Scientist: The target is acylphosphatase from the Parcubacteria group, with this sequence: MQRCELSIFGRVQGVLFRQTARRHAEKLGLVGRARNEDDGSLSLVVEGEPGALHEFANWCRTGPPLARVDDVAVEEKGATGEFRDFRVL
The starting binder has this sequence: ELRRELRRIRREFRELDREYEDDMRFLRRKFRELLARRRGGEDEDEDEDEQQAPTPEGQFPELIREFRYAHRLFREYFRELLREFRRALREHA

A model of the two together, with the target as the first chain:
Amino acid sequence: MQRCELSIFGRVQGVLFRQTARRHAEKLGLVGRARNEDDGSLSLVVEGEPGALHEFANWCRTGPPLARVDDVAVEEKGATGEFRDFRVL
Amino acid sequence: ELRRELRRIRREFRELDREYEDDMRFLRRKFRELLARRRGGEDEDEDEDEQQAPTPEGQFPELIREFRYAHRLFREYFRELLREFRRALREHA
Repeated sequence: MQRCELSIFGRVQGVLFRQTARRHAEKLGLVGRARNEDDGSLSLVVEGEPGALHEFANWCRTGPPLARVDDVAVEEKGATGEFRDFRVL
Repeated sequence: ELRRELRRIRREFRELDREYEDDMRFLRRKFRELLARRRGGEDEDEDEDEQQAPTPEGQFPELIREFRYAHRLFREYFRELLREFRRALREHA
């Protein structure tokens, strides 16, 4: 089990990014949460298998169809085990 | 177990509704800002350095597309949750 903390920058609010991310995370067996930040960025935390985390992070660089993702900052950590599902905040 | 599943589905409806409302609020703000720049241009915060106001058709197409997209996704995700709700009631254990 590993953990990725992602910050996604660009035109990423207003496009149901968080709900779309939940669907992708669930398909990949990941748990965590997604949150819009006041600076216009999107904050994601996901935990699961390293291969699934890699795939999820790659998807985040594209995002949903109308998102324009300018940058994705990824920080890798050990899983905390704090999540049971994927939450949209 | 039905009770637990219904609580999860209700929570997911609330989260979907909240994001949709957030996204609608965000897009409505963009719309108001666009109209303000087009009408005035005299306000300092929206001065000419940021934009030249094109025809209405030039600035609004992307915003309209964003509204339609958000609405379409909301409908799709809402229908998925309704299917889960109906299935939970049918398969009740």
Every structure and binding effect discussed here is computed, not measured, and may turn out to be wrong. Candidate 1 is E66L, in the binder's helix 3. How does it fare?

Colleague: It ranks better than the start, so Leu66 joins the working design. Glu66 forms a salt bridge with the target's Arg11; Leu66 instead packs on the target's own Leu66. The likely reason is that a greasy side chain suits a greasy neighbor, while the binder's Glu62 still pairs with Arg11.

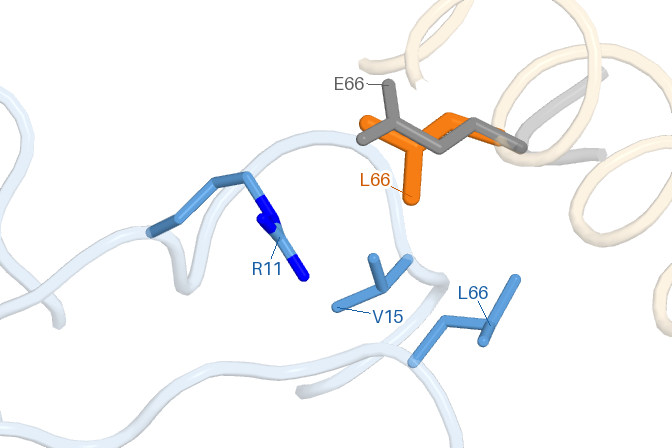
Close-up of E66L, with the old side chain in gray, the new one in orange, and the target's Arg11, Val15 and Leu66 in blue. Throughout, dashed lines are the polar contacts of just the one model drawn; the text counts only contacts that most of the models share.

Scientist: Candidate 2 puts D22I on that design, in helix 1.

Colleague: It ranks far worse, and Asp22 stays. Asp22 makes a salt bridge with the target's Arg18. Isoleucine has no charge to answer that arginine, which probably matters here. The model finds no reliable pose for the variant, so its new contacts can't be read.

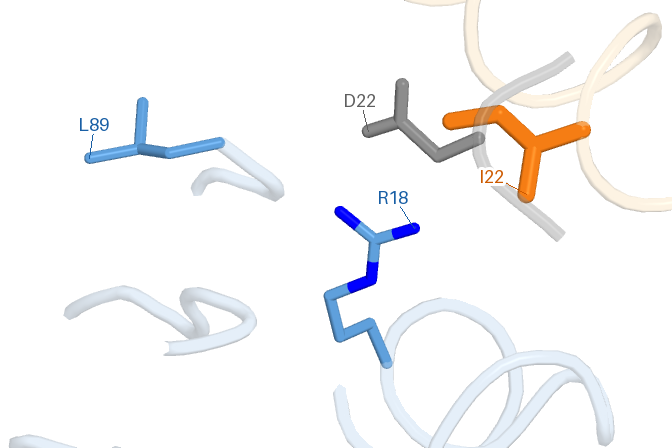
Close-up of D22I, with the target's Arg18 and Leu89.

Scientist: Candidate 3 is R8Y, near the start of helix 1.

Colleague: This is a large predicted loss, so Arg8 stays. That is surprising from the contacts alone, because Arg8 has no steady one to lose. Tyr8 only grazes the target's Glu26 and Asp85, and the binder's Glu19 stops packing on the target's Val88. Perhaps a positive charge is useful near those two acids, even without a fixed partner.

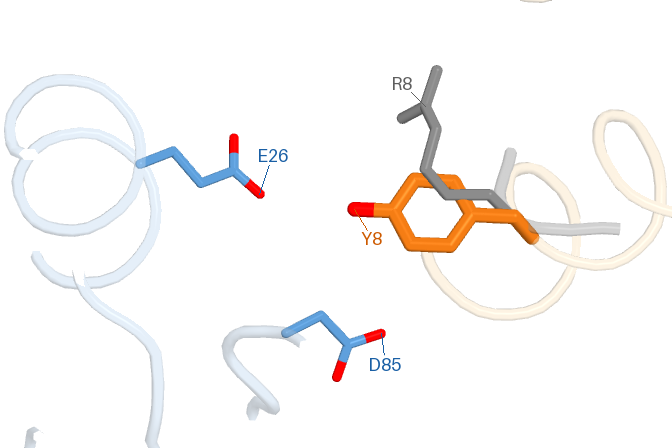
Close-up of R8Y, with the target's Glu26 and Asp85.

Scientist: Candidate 4 pairs two swaps, D23L in helix 1 + L73V in helix 3.

Colleague: Together they are predicted to be strongly deleterious, and neither is kept. Asp23's side chain hydrogen-bonds to the backbone of the target's Gly14 and Leu16, which leucine cannot do. Leu73 packs on the target's Leu16, and valine is smaller. Either change could hurt; the pair doesn't say which does, and no dependable pose emerges.

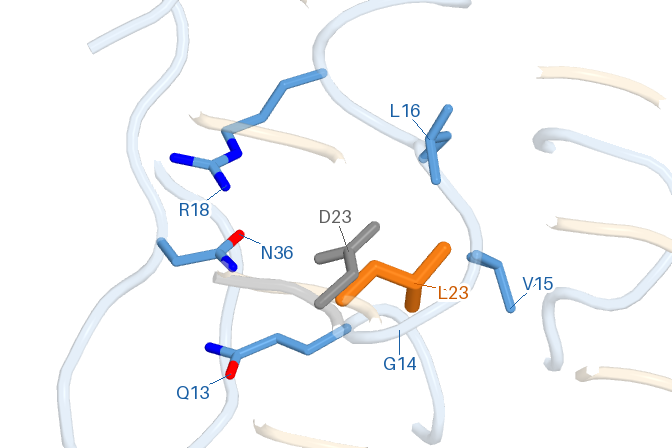
Close-up of D23L, laid onto the earlier design's pose, with the target's Gln13, Gly14, Val15, Leu16, Arg18 and Asn36.

Scientist: Candidate 5 is F74Y, in helix 3.

Colleague: It is predicted to be neutral, so the working design keeps Phe74. Both side chains make only slight contact with the target's Leu16. Tyrosine keeps the aromatic ring and adds a hydroxyl, which seems to be tolerated.

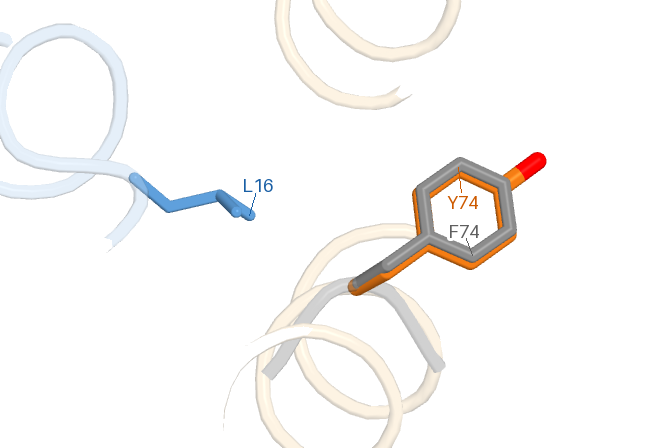
Close-up of F74Y, with the target's Leu16.

Scientist: Candidate 6 reverses two charges in helix 1, E15K + E19K.

Colleague: The pair is predicted to diminish binding severely, and both glutamates stay. Glu15 pairs with the target's Arg87 and Glu19 with its Arg18, and both side chains also hydrogen-bond to target backbone. Lysines would set positive charge against those arginines, a plausible cause of the loss. The swaps can't be separated, and the modelled pose is not trustworthy.

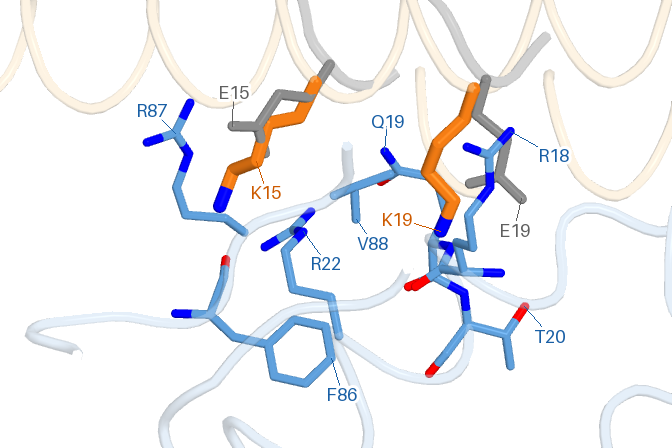
Close-up of E15K + E19K, laid onto the earlier design's pose, with the target's Arg18, Gln19, Thr20, Arg22, Phe86, Arg87 and Val88.

Scientist: Candidate 7 returns to position 74 with F74L.

Colleague: This one ranks far lower, so Phe74 remains. Phe74 touches the target's Leu16 only lightly, so lost contact hardly explains such a drop. Tyrosine is tolerated here and leucine is not, which hints that the aromatic ring matters. With no credible pose for the variant, that stays a guess.

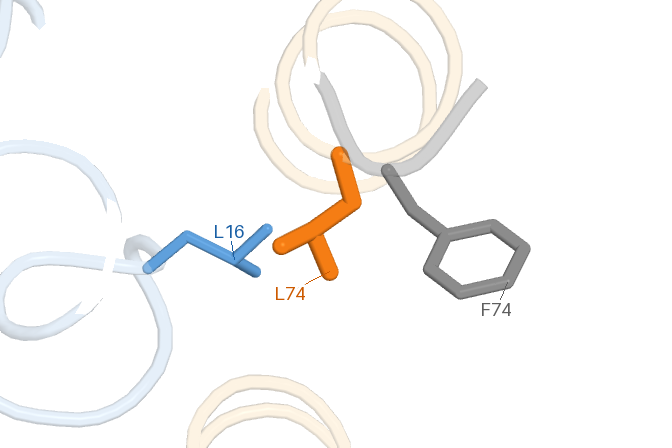
Close-up of F74L, laid onto the earlier design's pose, with the target's Leu16.

Scientist: Candidate 8 combines E12N + F26Y, both in helix 1.

Colleague: The pair is predicted to boost binding, and both swaps enter the working design. Glu12 has a salt bridge with the target's Arg22 but sits close to the target's Glu26, a like charge. Asn12 keeps hold of Arg22 through a hydrogen bond and packing, without the negative charge, which may be the benefit. Tyr26 packs on the target's Gln13 and Gly14 just as Phe26 does. Neither swap can claim the gain alone.

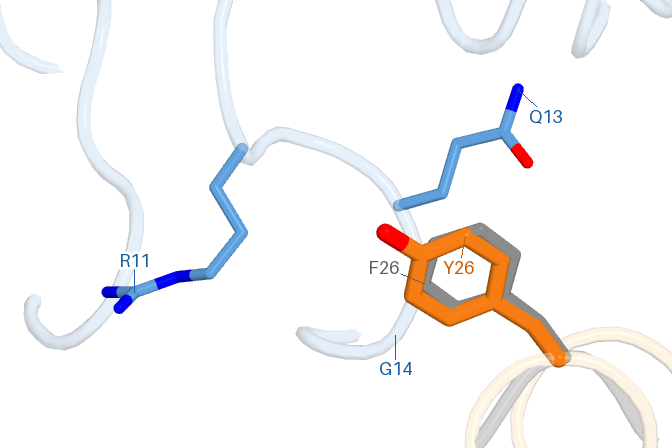
Close-up of F26Y, with the target's Arg11, Gln13 and Gly14.

Scientist: With Leu66, Asn12 and Tyr26 in place, candidate 9 tries E15D in helix 1 + L66W in helix 3.

Colleague: It ranks far worse, and neither swap is carried forward. Trp66 actually touches more of the target, adding Gly14 and Val15 to Arg11 and Leu66. Asp15, though, keeps only packing on the target's Val88, losing salt bridges with Arg22 and Arg87 and the hydrogen bond to Val88's backbone. Aspartate's shorter side chain may be the problem, but tryptophan's bulk isn't cleared.

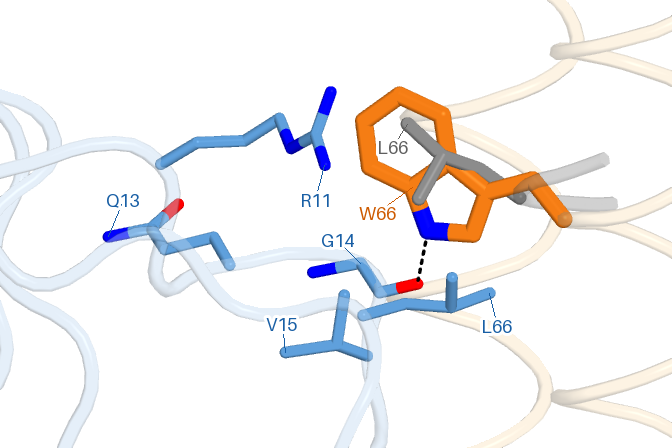
Close-up of L66W, with the target's Arg11, Gln13, Gly14, Val15 and Leu66.

Scientist: Candidate 10 is E15M + Y77E, in helices 1 and 3.

Colleague: A large predicted loss, so both original residues stay. Methionine has no charge for the target's Arg87 and Arg22. Tyr77 packs on the target's Gln19, Thr20 and Arg23 and hydrogen-bonds to Thr20; glutamate gives up the aromatic surface. Either could be responsible, and the model offers no firm pose to help decide.

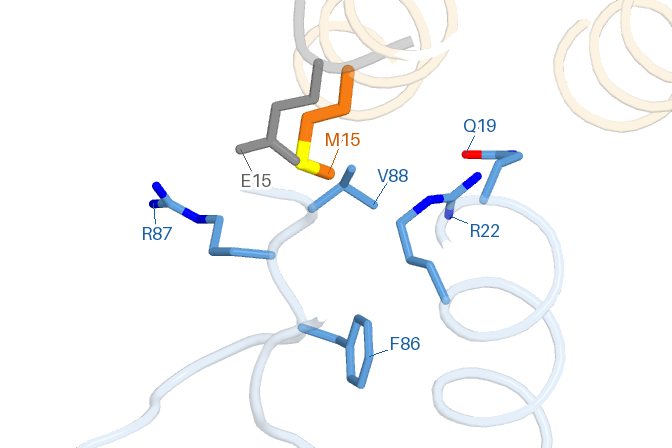
Close-up of E15M, with the target's Gln19, Arg22, Phe86, Arg87 and Val88.

Scientist: Candidate 11 takes N12Q in helix 1 + Y69M in helix 3.

Colleague: This pair ranks higher, and both swaps are carried forward. Gln12 keeps the hydrogen bond and packing with the target's Arg22 and adds a hydrogen bond to Glu26, plausibly because it is longer than asparagine. Met69 still packs on the target's Pro65 and Leu66, though it gives up Tyr69's contact with Val15. The credit has to be shared.

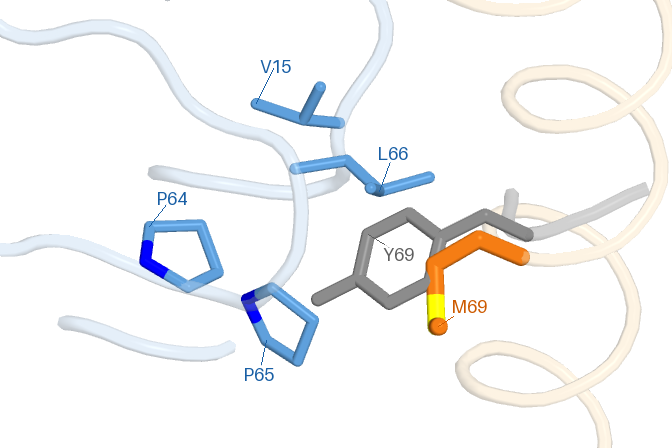
Close-up of Y69M, with the target's Val15, Pro64, Pro65 and Leu66.

Scientist: On that updated design, candidate 12 is R8Y + R10Q, both in helix 1.

Colleague: It is predicted to be strongly deleterious, and both arginines stay. Tyr8 now hydrogen-bonds to the target's Glu26, but Gln12 loses its own bond to that residue and Glu15 loses its salt bridge with Arg87. Position 10 has no steady target contact before or after. The swaps also remove two positive charges, which may count near the target's acids.

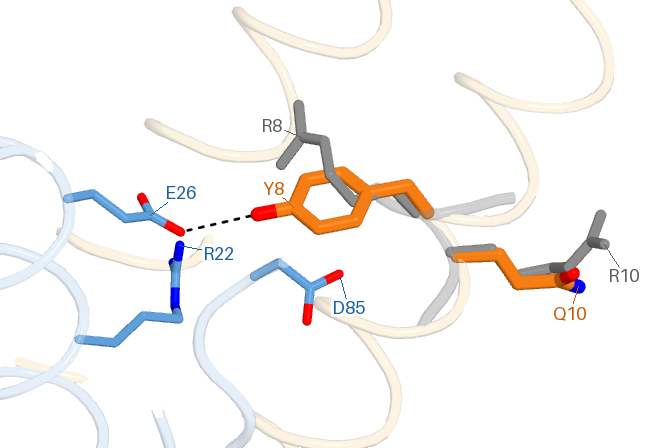
Close-up of R8Y + R10Q, with the target's Arg22, Glu26 and Asp85.

Scientist: Candidate 13 is D22I in helix 1 + Y77L in helix 3.

Colleague: The pair ranks far lower and is dropped. Ile22 touches nothing steadily, so the salt bridge with the target's Arg18 is gone. Leu77 still packs on Leu16 and Arg23 but loses Gln19 and Thr20, including the hydrogen bond to Thr20. D22I is already costly by itself; the share due to Y77L is unclear from this pair.

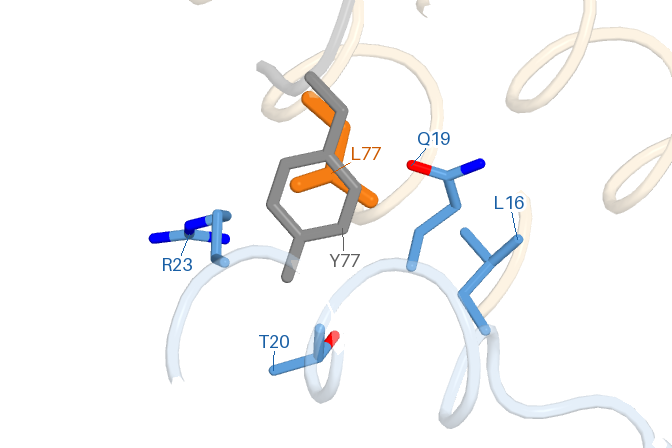
Close-up of Y77L, with the target's Leu16, Gln19, Thr20 and Arg23.

Scientist: Candidate 14 is E19M in helix 1 + E62R in helix 3.

Colleague: Another large predicted loss, and the working design is unchanged. Glu19 pairs with the target's Arg18 and hydrogen-bonds to the backbone of Phe17, Arg18 and Gln19; methionine can't replace that. Glu62 pairs with the target's Arg11, where an arginine would bring like charge. Both look unfavorable, but no sound pose supports dividing the blame.

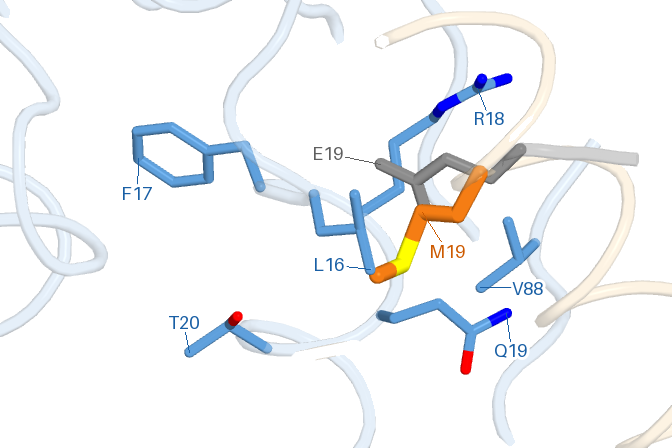
Close-up of E19M, laid onto the earlier design's pose, with the target's Leu16, Phe17, Arg18, Gln19, Thr20 and Val88.

Scientist: Candidate 15 is D23S in helix 1 + Y77L in helix 3.

Colleague: It ranks worse, though not drastically, and is not kept. Ser23 still hydrogen-bonds to Gly14's backbone but loses Val15 and Leu16. Leu77 keeps packing on Leu16, Gln19 and Arg23 without the bond to Thr20. The whole pose shifts, and the binder's Arg11 loses its salt bridge with the target's Asp85, so the cause can't be pinned to one residue.

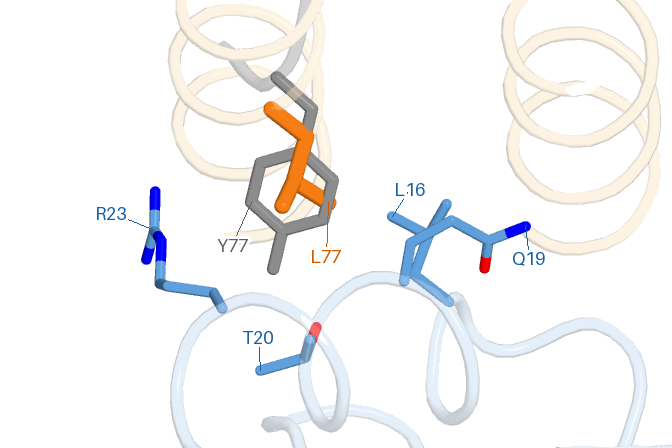
Close-up of Y77L in the pair with D23S, with the target's Leu16, Gln19, Thr20 and Arg23.

Scientist: Candidate 16 is E19Y in helix 1 + E80Q in helix 3.

Colleague: Binding is predicted to drop sharply, so both glutamates remain. Each has a salt bridge to lose, Glu19 with the target's Arg18 and Glu80 with its Arg23, and neither replacement carries a charge. That fits the result, but the pose is too uncertain to show more.

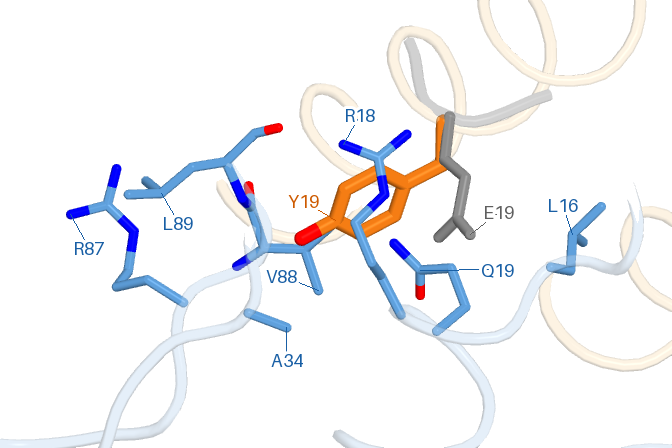
Close-up of E19Y, laid onto the earlier design's pose, with the target's Leu16, Arg18, Gln19, Ala34, Arg87, Val88 and Leu89.

Scientist: Candidate 17 tests Y77L alone.

Colleague: Alone it is still a large predicted loss, so Tyr77 stays. Leu77 only skims Leu16, Gln19, Arg22 and Arg23, and the hydrogen bond to Thr20 disappears. Losing the ring and hydroxyl probably matters. Why the pair with D23S ranks as a milder loss, the contacts don't explain.

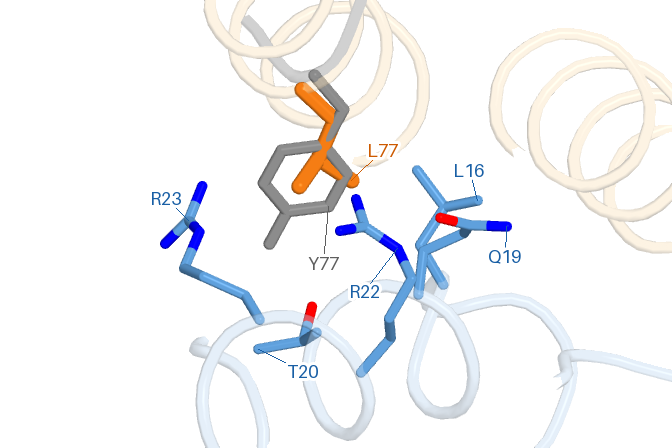
Close-up of Y77L as a single swap, with the target's Leu16, Gln19, Thr20, Arg22 and Arg23.

Scientist: Candidate 18 is E19K in helix 1 + L66A in helix 3.

Colleague: It ranks far worse, and neither swap is kept. Lys19 would face the target's Arg18 with like charge, and Ala66 offers less surface to pack on the target's Arg11 and Leu66. Both are reasonable suspects, with no reliable pose to separate them.

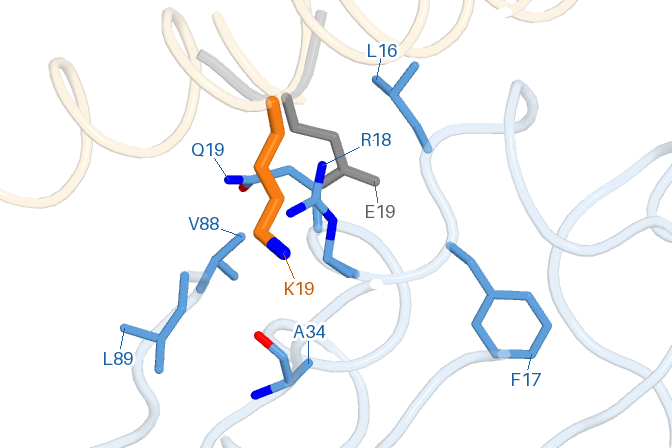
Close-up of E19K, laid onto the earlier design's pose, with the target's Leu16, Phe17, Arg18, Gln19, Ala34, Val88 and Leu89.

Scientist: Which design comes out best overall?

Colleague: Candidate 11, which carries E66L, E12Q, F26Y and Y69M relative to the start and is predicted to bind far better than it. Its sequence is: ELRRELRRIRRQFRELDREYEDDMRYLRRKFRELLARRRGGEDEDEDEDEQQAPTPEGQFPELIRLFRMAHRLFREYFRELLREFRRALREHA

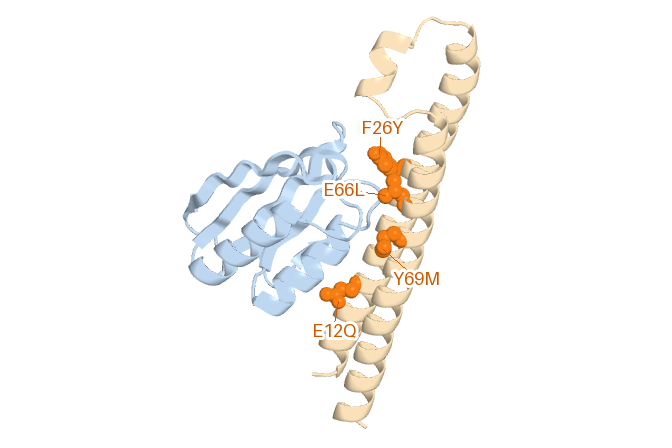
The whole final complex, with the target in pale blue, the binder in pale orange, and the side chains that differ from the start as orange spheres.

Scientist: So what does this target want from a binder?

Colleague: The predictions favor acids on helix 1 facing the target's arginines and exposed backbone. Asp22 has the clearest support, since replacing it alone is costly. Glu15 and Glu19 look just as important, as every change there ranks far worse, but always alongside another swap. Asp23 probably belongs with them, on similarly shared evidence.

At position 12, an uncharged amide that reaches both Arg22 and Glu26 looks favorable, though its gains came in pairs. Arg8 is worth keeping, even if its contacts don't show why.

On helix 3, Tyr77 should stay aromatic with its hydroxyl, and position 74 accepts phenylalanine or tyrosine but not leucine. Leucine at 66 is supported on its own, and methionine at 69 is promising but unseparated from N12Q. Glu62 and Glu80 are sensible to keep for Arg11 and Arg23, though neither is tested alone.

What to avoid is positive charge facing the target's arginines, and greasy side chains where an acid holds an arginine or the backbone.